User: The target is a fluoroacetyl-CoA-specific thioesterase-like domain-containing protein from Bacteroidales, and the binder is a nanobody.

The target sequence is: MEELKIGMKNRSEMTVTDETTAIRYDSGALPVFSTPAMLALMEGASWHLVKNVSGQDTVGTLVNIEHLRACKVGTKVWAEAELTAIEGRKLSFNVTACDDKGVIGKGYHERFIVDPERFMGKL

The starting nanobody is: EVQLVESGGGLVQPGRSLTLSCAASGFTFRRFEMGWYRQAPGKQRELVAAIEDDYIEYADSVKGRFTISRDNAKNSIYLQMNSLRPEDTALYYCAASLVVGEFKDYWGQGTQVTVSS

Predicted starting complex, target first:
Amino acid sequence: MEELKIGMKNRSEMTVTDETTAIRYDSGALPVFSTPAMLALMEGASWHLVKNVSGQDTVGTLVNIEHLRACKVGTKVWAEAELTAIEGRKLSFNVTACDDKGVIGKGYHERFIVDPERFMGKL
Amino acid sequence: EVQLVESGGGLVQPGRSLTLSCAASGFTFRRFEMGWYRQAPGKQRELVAAIEDDYIEYADSVKGRFTISRDNAKNSIYLQMNSLRPEDTALYYCAASLVVGEFKDYWGQGTQVTVSS
């Protein structure tokens, strides 16, 4: 396992399906890629970055994103997370989601490094 | 208002010792993970030592030389730094983190430790 460094990036990919639409998530009435599913893809890129590099587990603590363009079922999408700050246990990310035509969403995400057993034992 | 005030930094020769102190106020001290971090010029801030209840963590580079301790009655943590090396030169920060129930992270202003002949 390696030390985390500012500037590290990770990418996650998916294809929009009926299971990831706003209708399915109850986040809207249209069969488009849901904002919650886009956020989940962005979070996925973020936490896997940390897990793959340092082996550390994290929990999400803040999201501030824009959903800039709609995608229909069948669209291939991906998200990229970039680690932009490390402040003790707090990690900051820029997150961007794209399809073949360009950016569909972007924003900022924070996570905290946790020890899973101690974190879960205190709930 | 949360405050973390570090003290004890200075200029010392290699092989000597220093004790850093951090006095905390404005929060329920015993509920927080407390720690020492350091940042050398041109480098990222890194964990040196952390303490929460009976759990203690050290960076590999300081194991066996540095000891963190905690006094809940005085709302303070300490870092005993023995066998200091030039590579220990850095600005040392006291930090407090609460990650259960609330996600809070607080920092002191830092105290400079310089190890040189």

What is the site like?

Reply: It includes the target's strand residues V59, T61, E87, K90 and F112, loop residues G88, R89 and V114, helix residues R118, F119 and K122, and a loop near the N-terminus. Numbering is sequential along each chain, with no antibody scheme. All structures and outcomes here come from computation, not measurement.

User: The binder's F103, in CDR3, rests against the target's V59, T61 and F112. What does F103->L do to binding?

Reply: It weakens predicted binding. The variant has no reliable placement on the target, so its contacts are unknown. Leucine probably covers this patch less well than a broad aromatic ring.

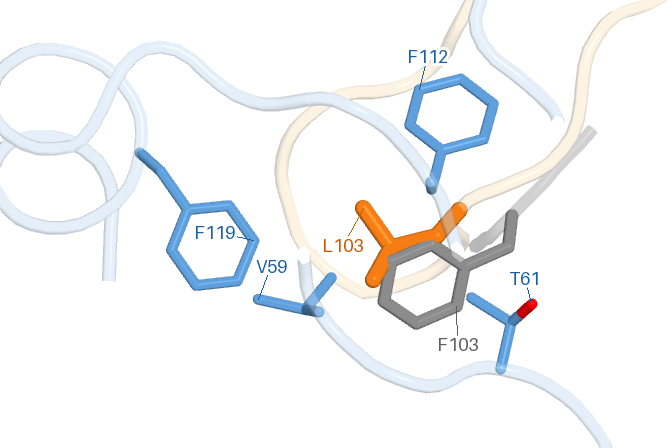
F103->L is shown by the target's V59, T61, F112 and F119, with the old side chain gray, the new one orange and target residues blue. Only one of the repeated predictions is pictured each time, with dashes for its possible hydrogen bonds; some don't hold up in repeat predictions, and the text doesn't count them.

User: E52, in CDR2, forms salt bridges with the target's R118 and K122. Does E52->L bring about stronger binding than the starting design's?

Reply: No, modelled binding weakens. The nanobody's position becomes uncertain, plausibly because leucine offers no negative charge to these basic helix residues.

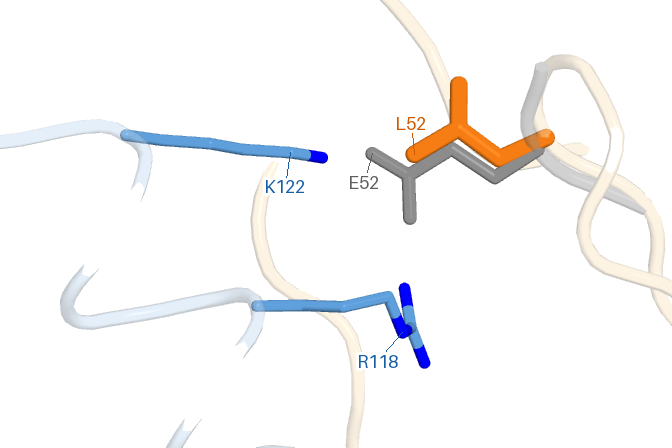
E52->L is laid onto the earlier design's pose, beside the target's R118 and K122.

User: V100, in CDR3, touches the target's F119 and K122. Can you tell me whether binding gets worse or better with V100->W?

Reply: Worse, the prediction suggests. No dependable bound arrangement emerges. Tryptophan may be too bulky for this spot beside the target's helix.

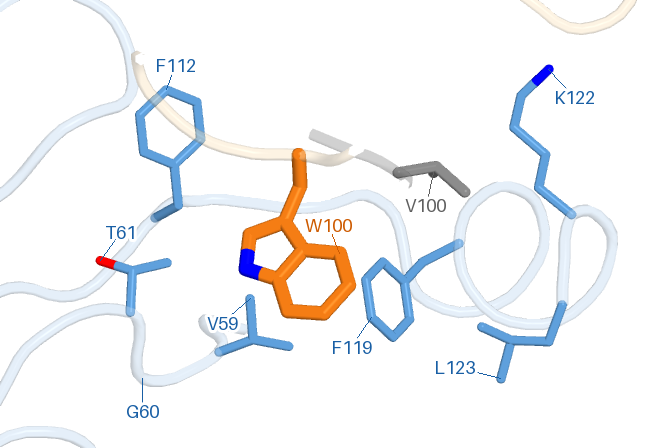
V100->W appears with target residues including F112, F119, K122 and L123.

User: In CDR3, S97 grazes the target's R89, while V99 lies against its F112 and F119. Does S97->F/V99->M hurt binding?

Reply: No, it is predicted to help, and this variant becomes the running best. F97 lies on the target's G88 and R89, and M99 on its R89 and F112. The binder's D105 leaves the target's F112 for a salt bridge with K90, and its V100 loses touch with the target's F119. The larger side chains may fill the interface better, though neither substitution can take the credit alone.

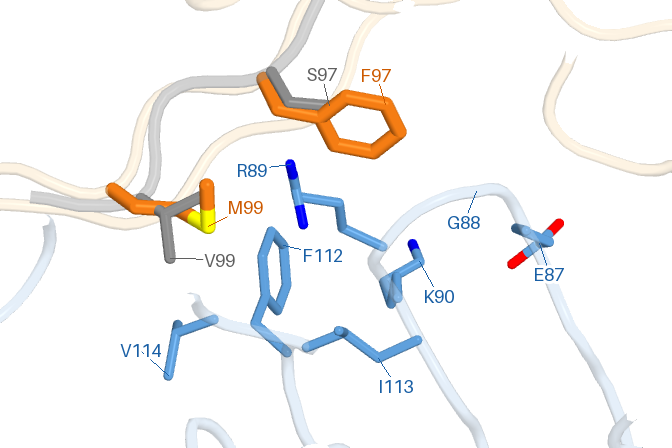
S97->F/V99->M is shown with the target's E87 through K90 and F112 through V114.

User: With the binder's F97 now covering the target's G88 and R89, what does F97->L do to binding?

Reply: It greatly weakens predicted binding, leaving no trustworthy pose. A flat ring probably fits over the glycine backbone and neighbouring arginine better than branched leucine does.

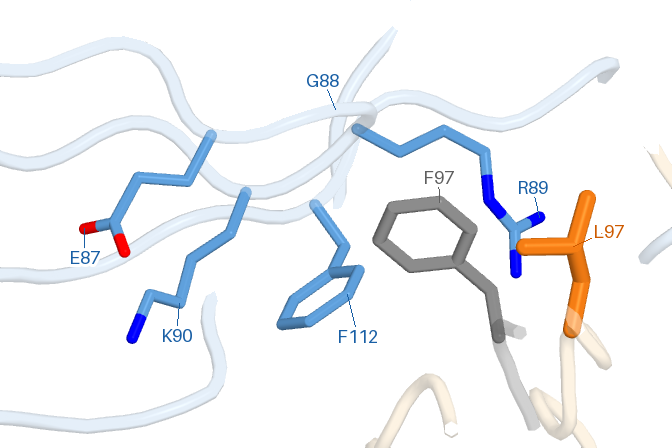
F97->L is shown against the target's E87, G88, R89, K90 and F112.

User: The binder's V100 now touches just the target's K122. Does V100->S bring about stronger binding than that of the running best?

Reply: Yes, stronger binding is predicted, and the substitution is carried forward. Serine still touches K122. A small polar side chain may suit that charged neighbour better than a hydrophobic one.

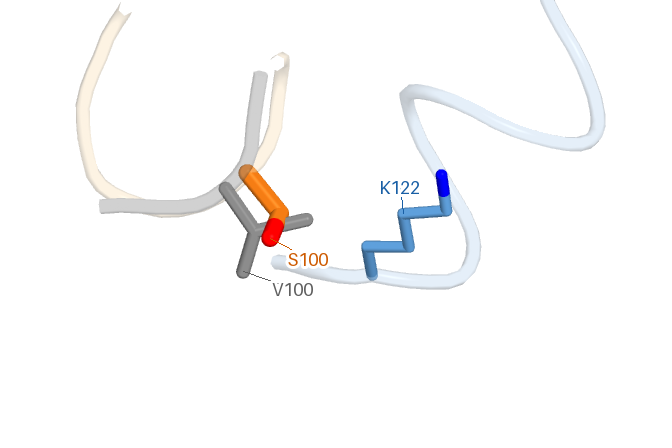
V100->S appears beside the target's K122.

User: G101, in CDR3, makes no lasting contact with the target. Does binding get worse or better with G101->D?

Reply: Better, by the prediction, so D101 joins the running best. It has no consistent target partner either, but the binder's M99 now reaches the target's V114. Aspartate might restrain the loop or complement the site's positive charge; direct contacts do not explain the gain.

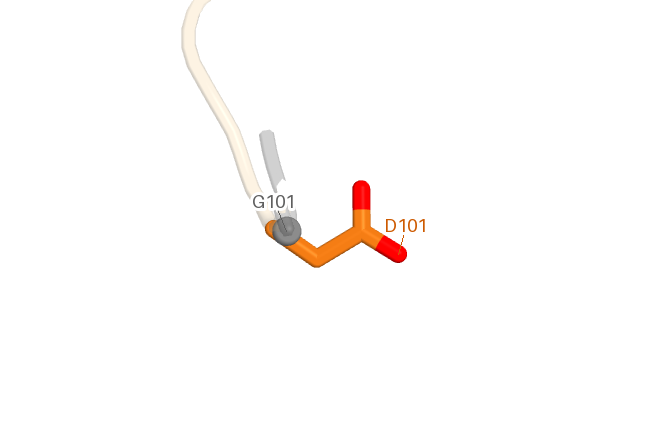
G101->D is shown with no target residue close enough to draw.

User: E33, in CDR1, currently forms salt bridges with the target's R89 and R118. Does E33->T hurt binding?

Reply: Yes, it hurts modelled binding badly. The nanobody cannot be placed with confidence, probably because short, neutral threonine cannot link those arginines.

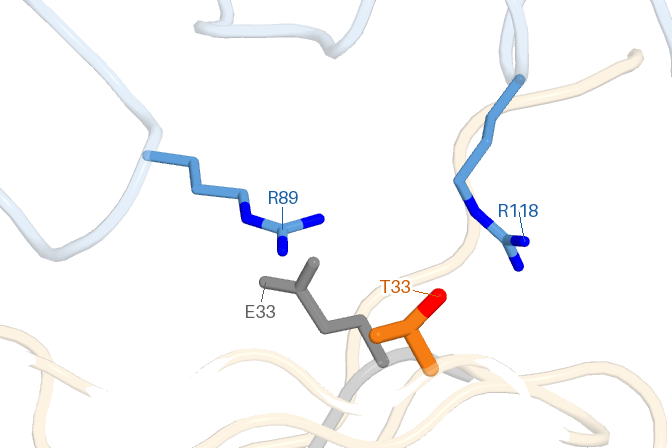
E33->T is shown with the target's R89 and R118.

User: D105, in CDR3, lies against the target's K90 and forms a salt bridge with it, close to the like-charged E87. What does D105->E do to binding?

Reply: It sharply weakens computed binding. Glutamate keeps the same neighbours and the salt bridge, while the binder's M99 loses the target's V114. The extra length may shift the loop, but the contacts hardly explain so large a drop.

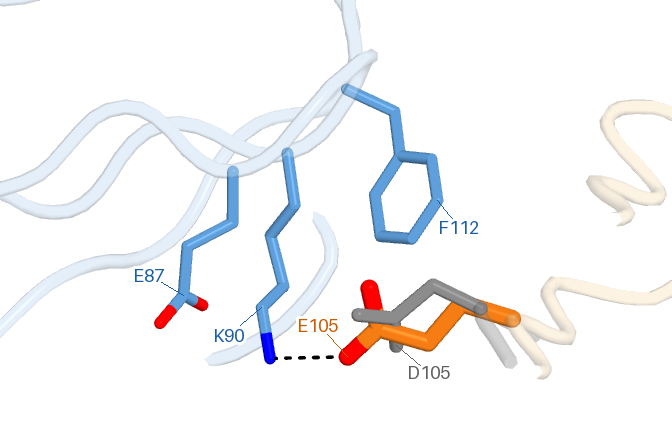
D105->E appears among the target's E87, K90 and F112.

User: The binder's F97 covers the target's G88 and R89, and its M99 meets the target's R89, F112 and V114. Does F97->Y/M99->V give stronger binding than the running best?

Reply: No, predicted binding weakens greatly. Y97 keeps the old packing, adds the target's F112 and hydrogen-bonds to the backbone of its E87 and R89. V99 touches the target's F112 and F119, and the binder's E33 gains packing against R89. Burying a hydroxyl or losing methionine's reach could be costly, but this variant cannot separate the two.

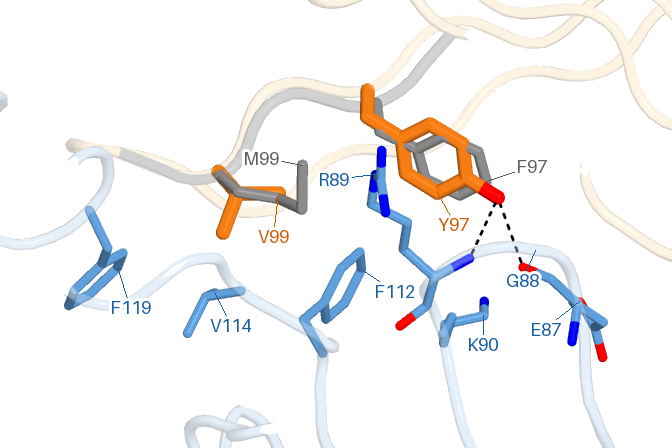
F97->Y/M99->V is shown with the target's E87 through K90, F112, V114 and F119.

User: The binder's D105 pairs with the target's K90 but sits near its acidic E87. Can you tell me whether binding gets worse or better with D105->Q?

Reply: Worse is the expectation. Glutamine hydrogen-bonds to the target's backbone at E87 and R89, but the K90 salt bridge goes, as does the binder's M99 contact with V114. Relieving the repulsion apparently does not repay those losses. Since glutamate also fares poorly, aspartate's short length seems important.

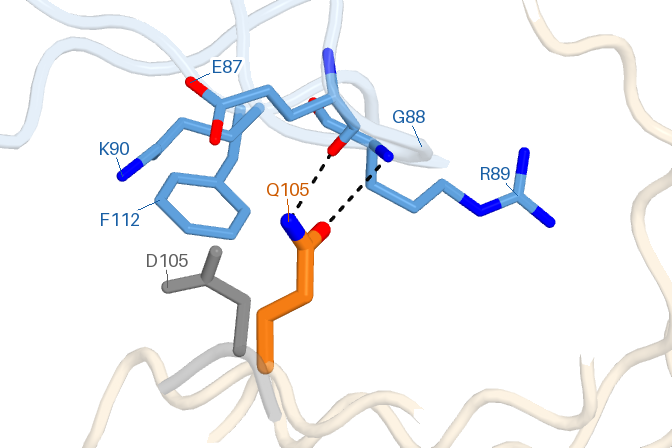
D105->Q appears with the target's E87, G88, R89, K90 and F112.

User: Back at the binder's E33, which bridges the target's R89 and R118, does E33->Y hurt binding?

Reply: Yes, predicted binding suffers heavily, and the complex has no well-defined arrangement. With both a small and a large neutral replacement faring so poorly, the negative charge is probably what matters.

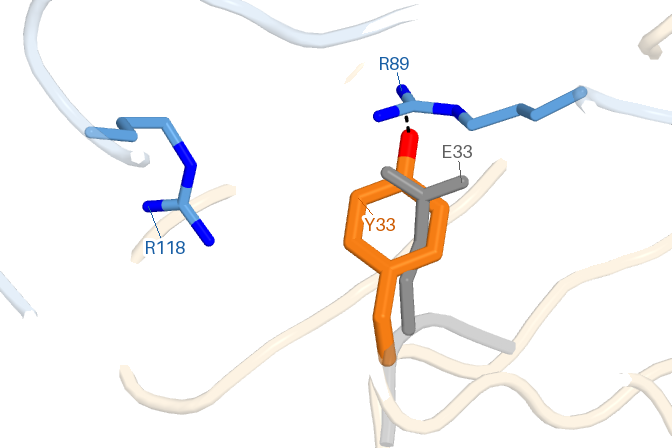
E33->Y is shown next to the target's R89 and R118.

User: Y55, in CDR2, leans on the target's R118. What does Y55->F do to binding?

Reply: Nothing notable; modelled binding holds steady, and the running best keeps tyrosine. Phenylalanine also leans on R118, which suggests that the ring does the work and the hydroxyl is dispensable.

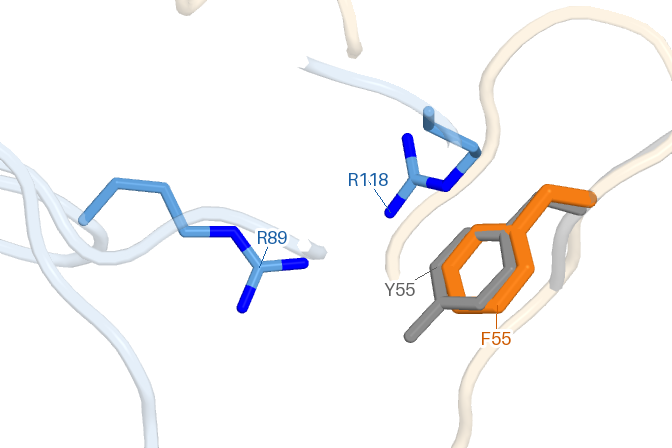
Y55->F appears near the target's R89 and R118.

User: The binder's F103 now sits among the target's V59, T61, F112 and F119. Does F103->Y bring about stronger binding?

Reply: No, computed binding weakens. Tyrosine touches the same residues, and the binder's D105 is no longer near the target's E87, so the contacts offer no clear cause. The hydroxyl may be unwelcome in this largely hydrophobic patch.

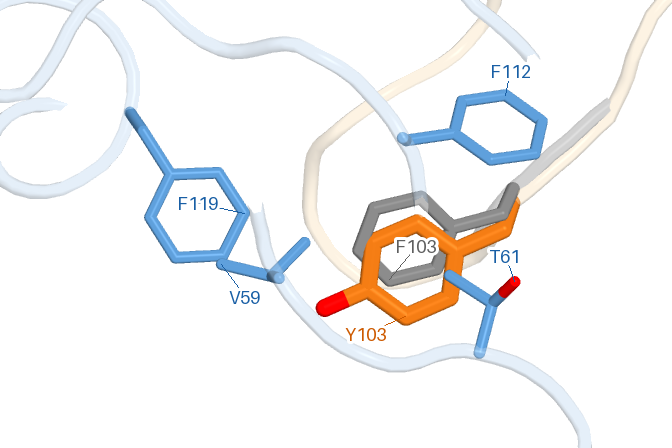
F103->Y is shown amid the target's V59, T61, F112 and F119.

User: Returning to the binder's F97, over the target's G88 and R89, does binding get worse or better with F97->Q?

Reply: Much worse, according to the prediction. Glutamine hydrogen-bonds to the target's backbone at E87 and R89 and still lies against R89, but no longer covers G88. The binder's D105 also loses its packing against the target's K90. Hydrogen bonds seem a poor exchange for the flat, nonpolar ring.

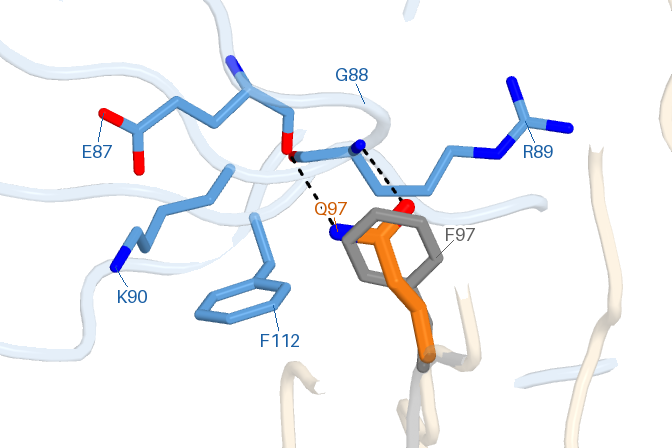
F97->Q appears beside the target's E87 through K90 and F112.

User: In CDR3, F103 contacts the target's V59, T61, F112 and F119, while K104 only brushes that F112. Does F103->Y/K104->V hurt binding?

Reply: Yes, it is predicted to hurt severely, and no convincing pose remains. Tyrosine alone costs less, so valine probably adds harm in this pairing, perhaps by changing the loop's shape.

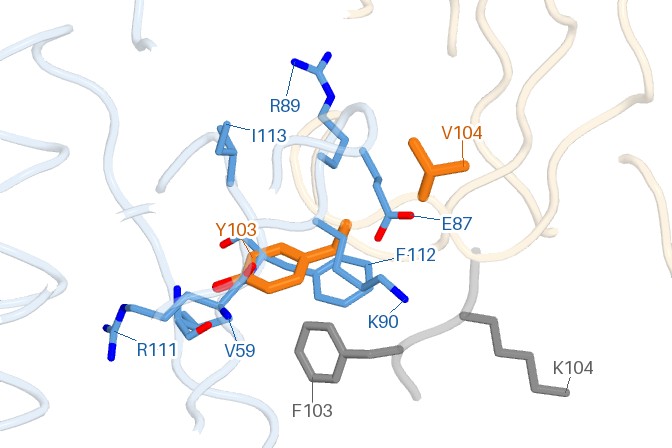
F103->Y/K104->V is laid onto the earlier design's pose, near target residues including V59, K90, R111 and F112.

User: The ring of the binder's Y55 rests on the target's R118. What does Y55->K do to binding?

Reply: It weakens predicted binding. Lysine forms a salt bridge with the target's D115 but lays a positive charge against R118. That arginine gains a salt bridge with the binder's D53 and loses the one with its E33. A neutral ring is probably the more comfortable neighbour for it.

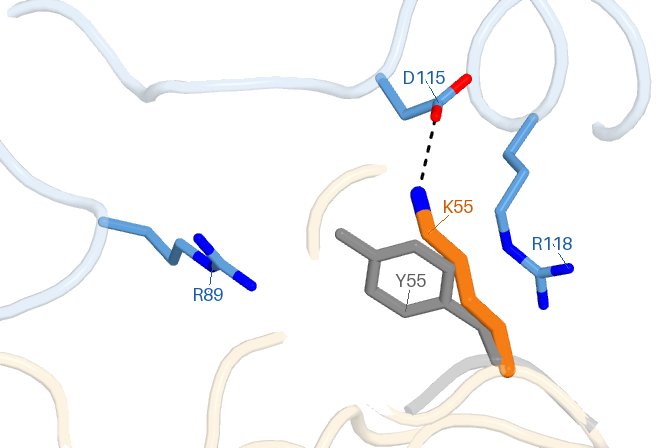
Y55->K is shown with the target's R89, D115 and R118.

User: The binder's S100 touches the target's K122. Does S100->F bring about stronger binding than that of the running best?

Reply: No, modelled binding weakens. Phenylalanine still meets K122, but the binder's M99 loses the target's V114. As with tryptophan here, bulk may disturb how CDR3 sits.

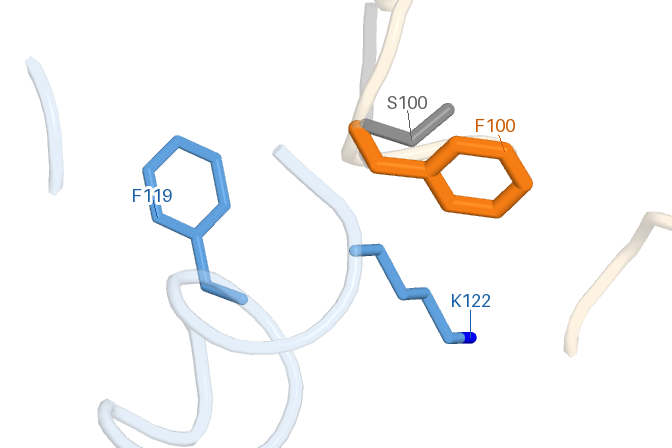
S100->F appears beside the target's F119 and K122.

User: Which design comes out best overall?

Reply: The one carrying S97->F/V99->M/V100->S/G101->D. It is predicted to bind far better than the starting nanobody, and its interface is modelled with confidence.

Its sequence is: EVQLVESGGGLVQPGRSLTLSCAASGFTFRRFEMGWYRQAPGKQRELVAAIEDDYIEYADSVKGRFTISRDNAKNSIYLQMNSLRPEDTALYYCAAFLMSDEFKDYWGQGTQVTVSS

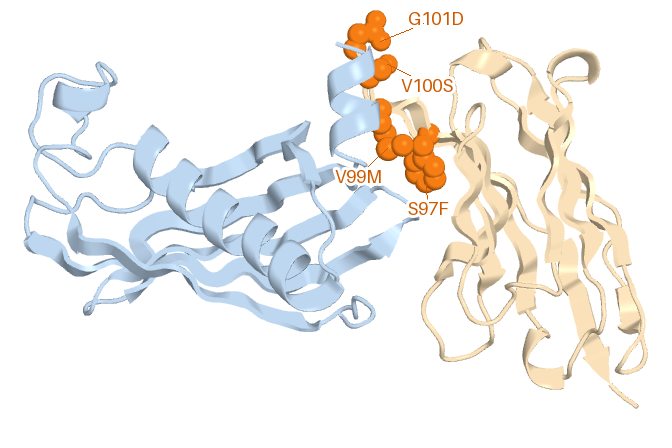
The whole final complex is shown with the target pale blue, the binder pale orange and the side chains that differ from the start as orange spheres.

User: What does this target want from a binder?

Reply: The predictions favor acidic side chains facing its basic ones: the binder's E33 for the target's R89 and R118, E52 for its R118 and K122, and the short D105 for its K90. The binder's E57 also pairs with the target's R89, and framework residues Y37, Q44 and W107 add contacts, but no variant tests these.

In CDR3, they favor phenylalanine at 97, over the target's G88 and R89, and at 103, in the patch around its F112. Methionine at 99 belongs to the best design, though its effect is never isolated. Position 100 does best with small, polar serine, and aspartate at 101 appears to help indirectly. In CDR2, either tyrosine or phenylalanine serves at 55.

The predictions argue against removing the binder's charge at 33 or 52, lengthening the side chain at 105, adding bulk at 100, placing lysine at 55, or trading the rings at 97 and 103 for leucine or more polar groups. At this site, a new hydrogen bond or salt bridge is not expected to pay when it displaces existing packing or charge pairing.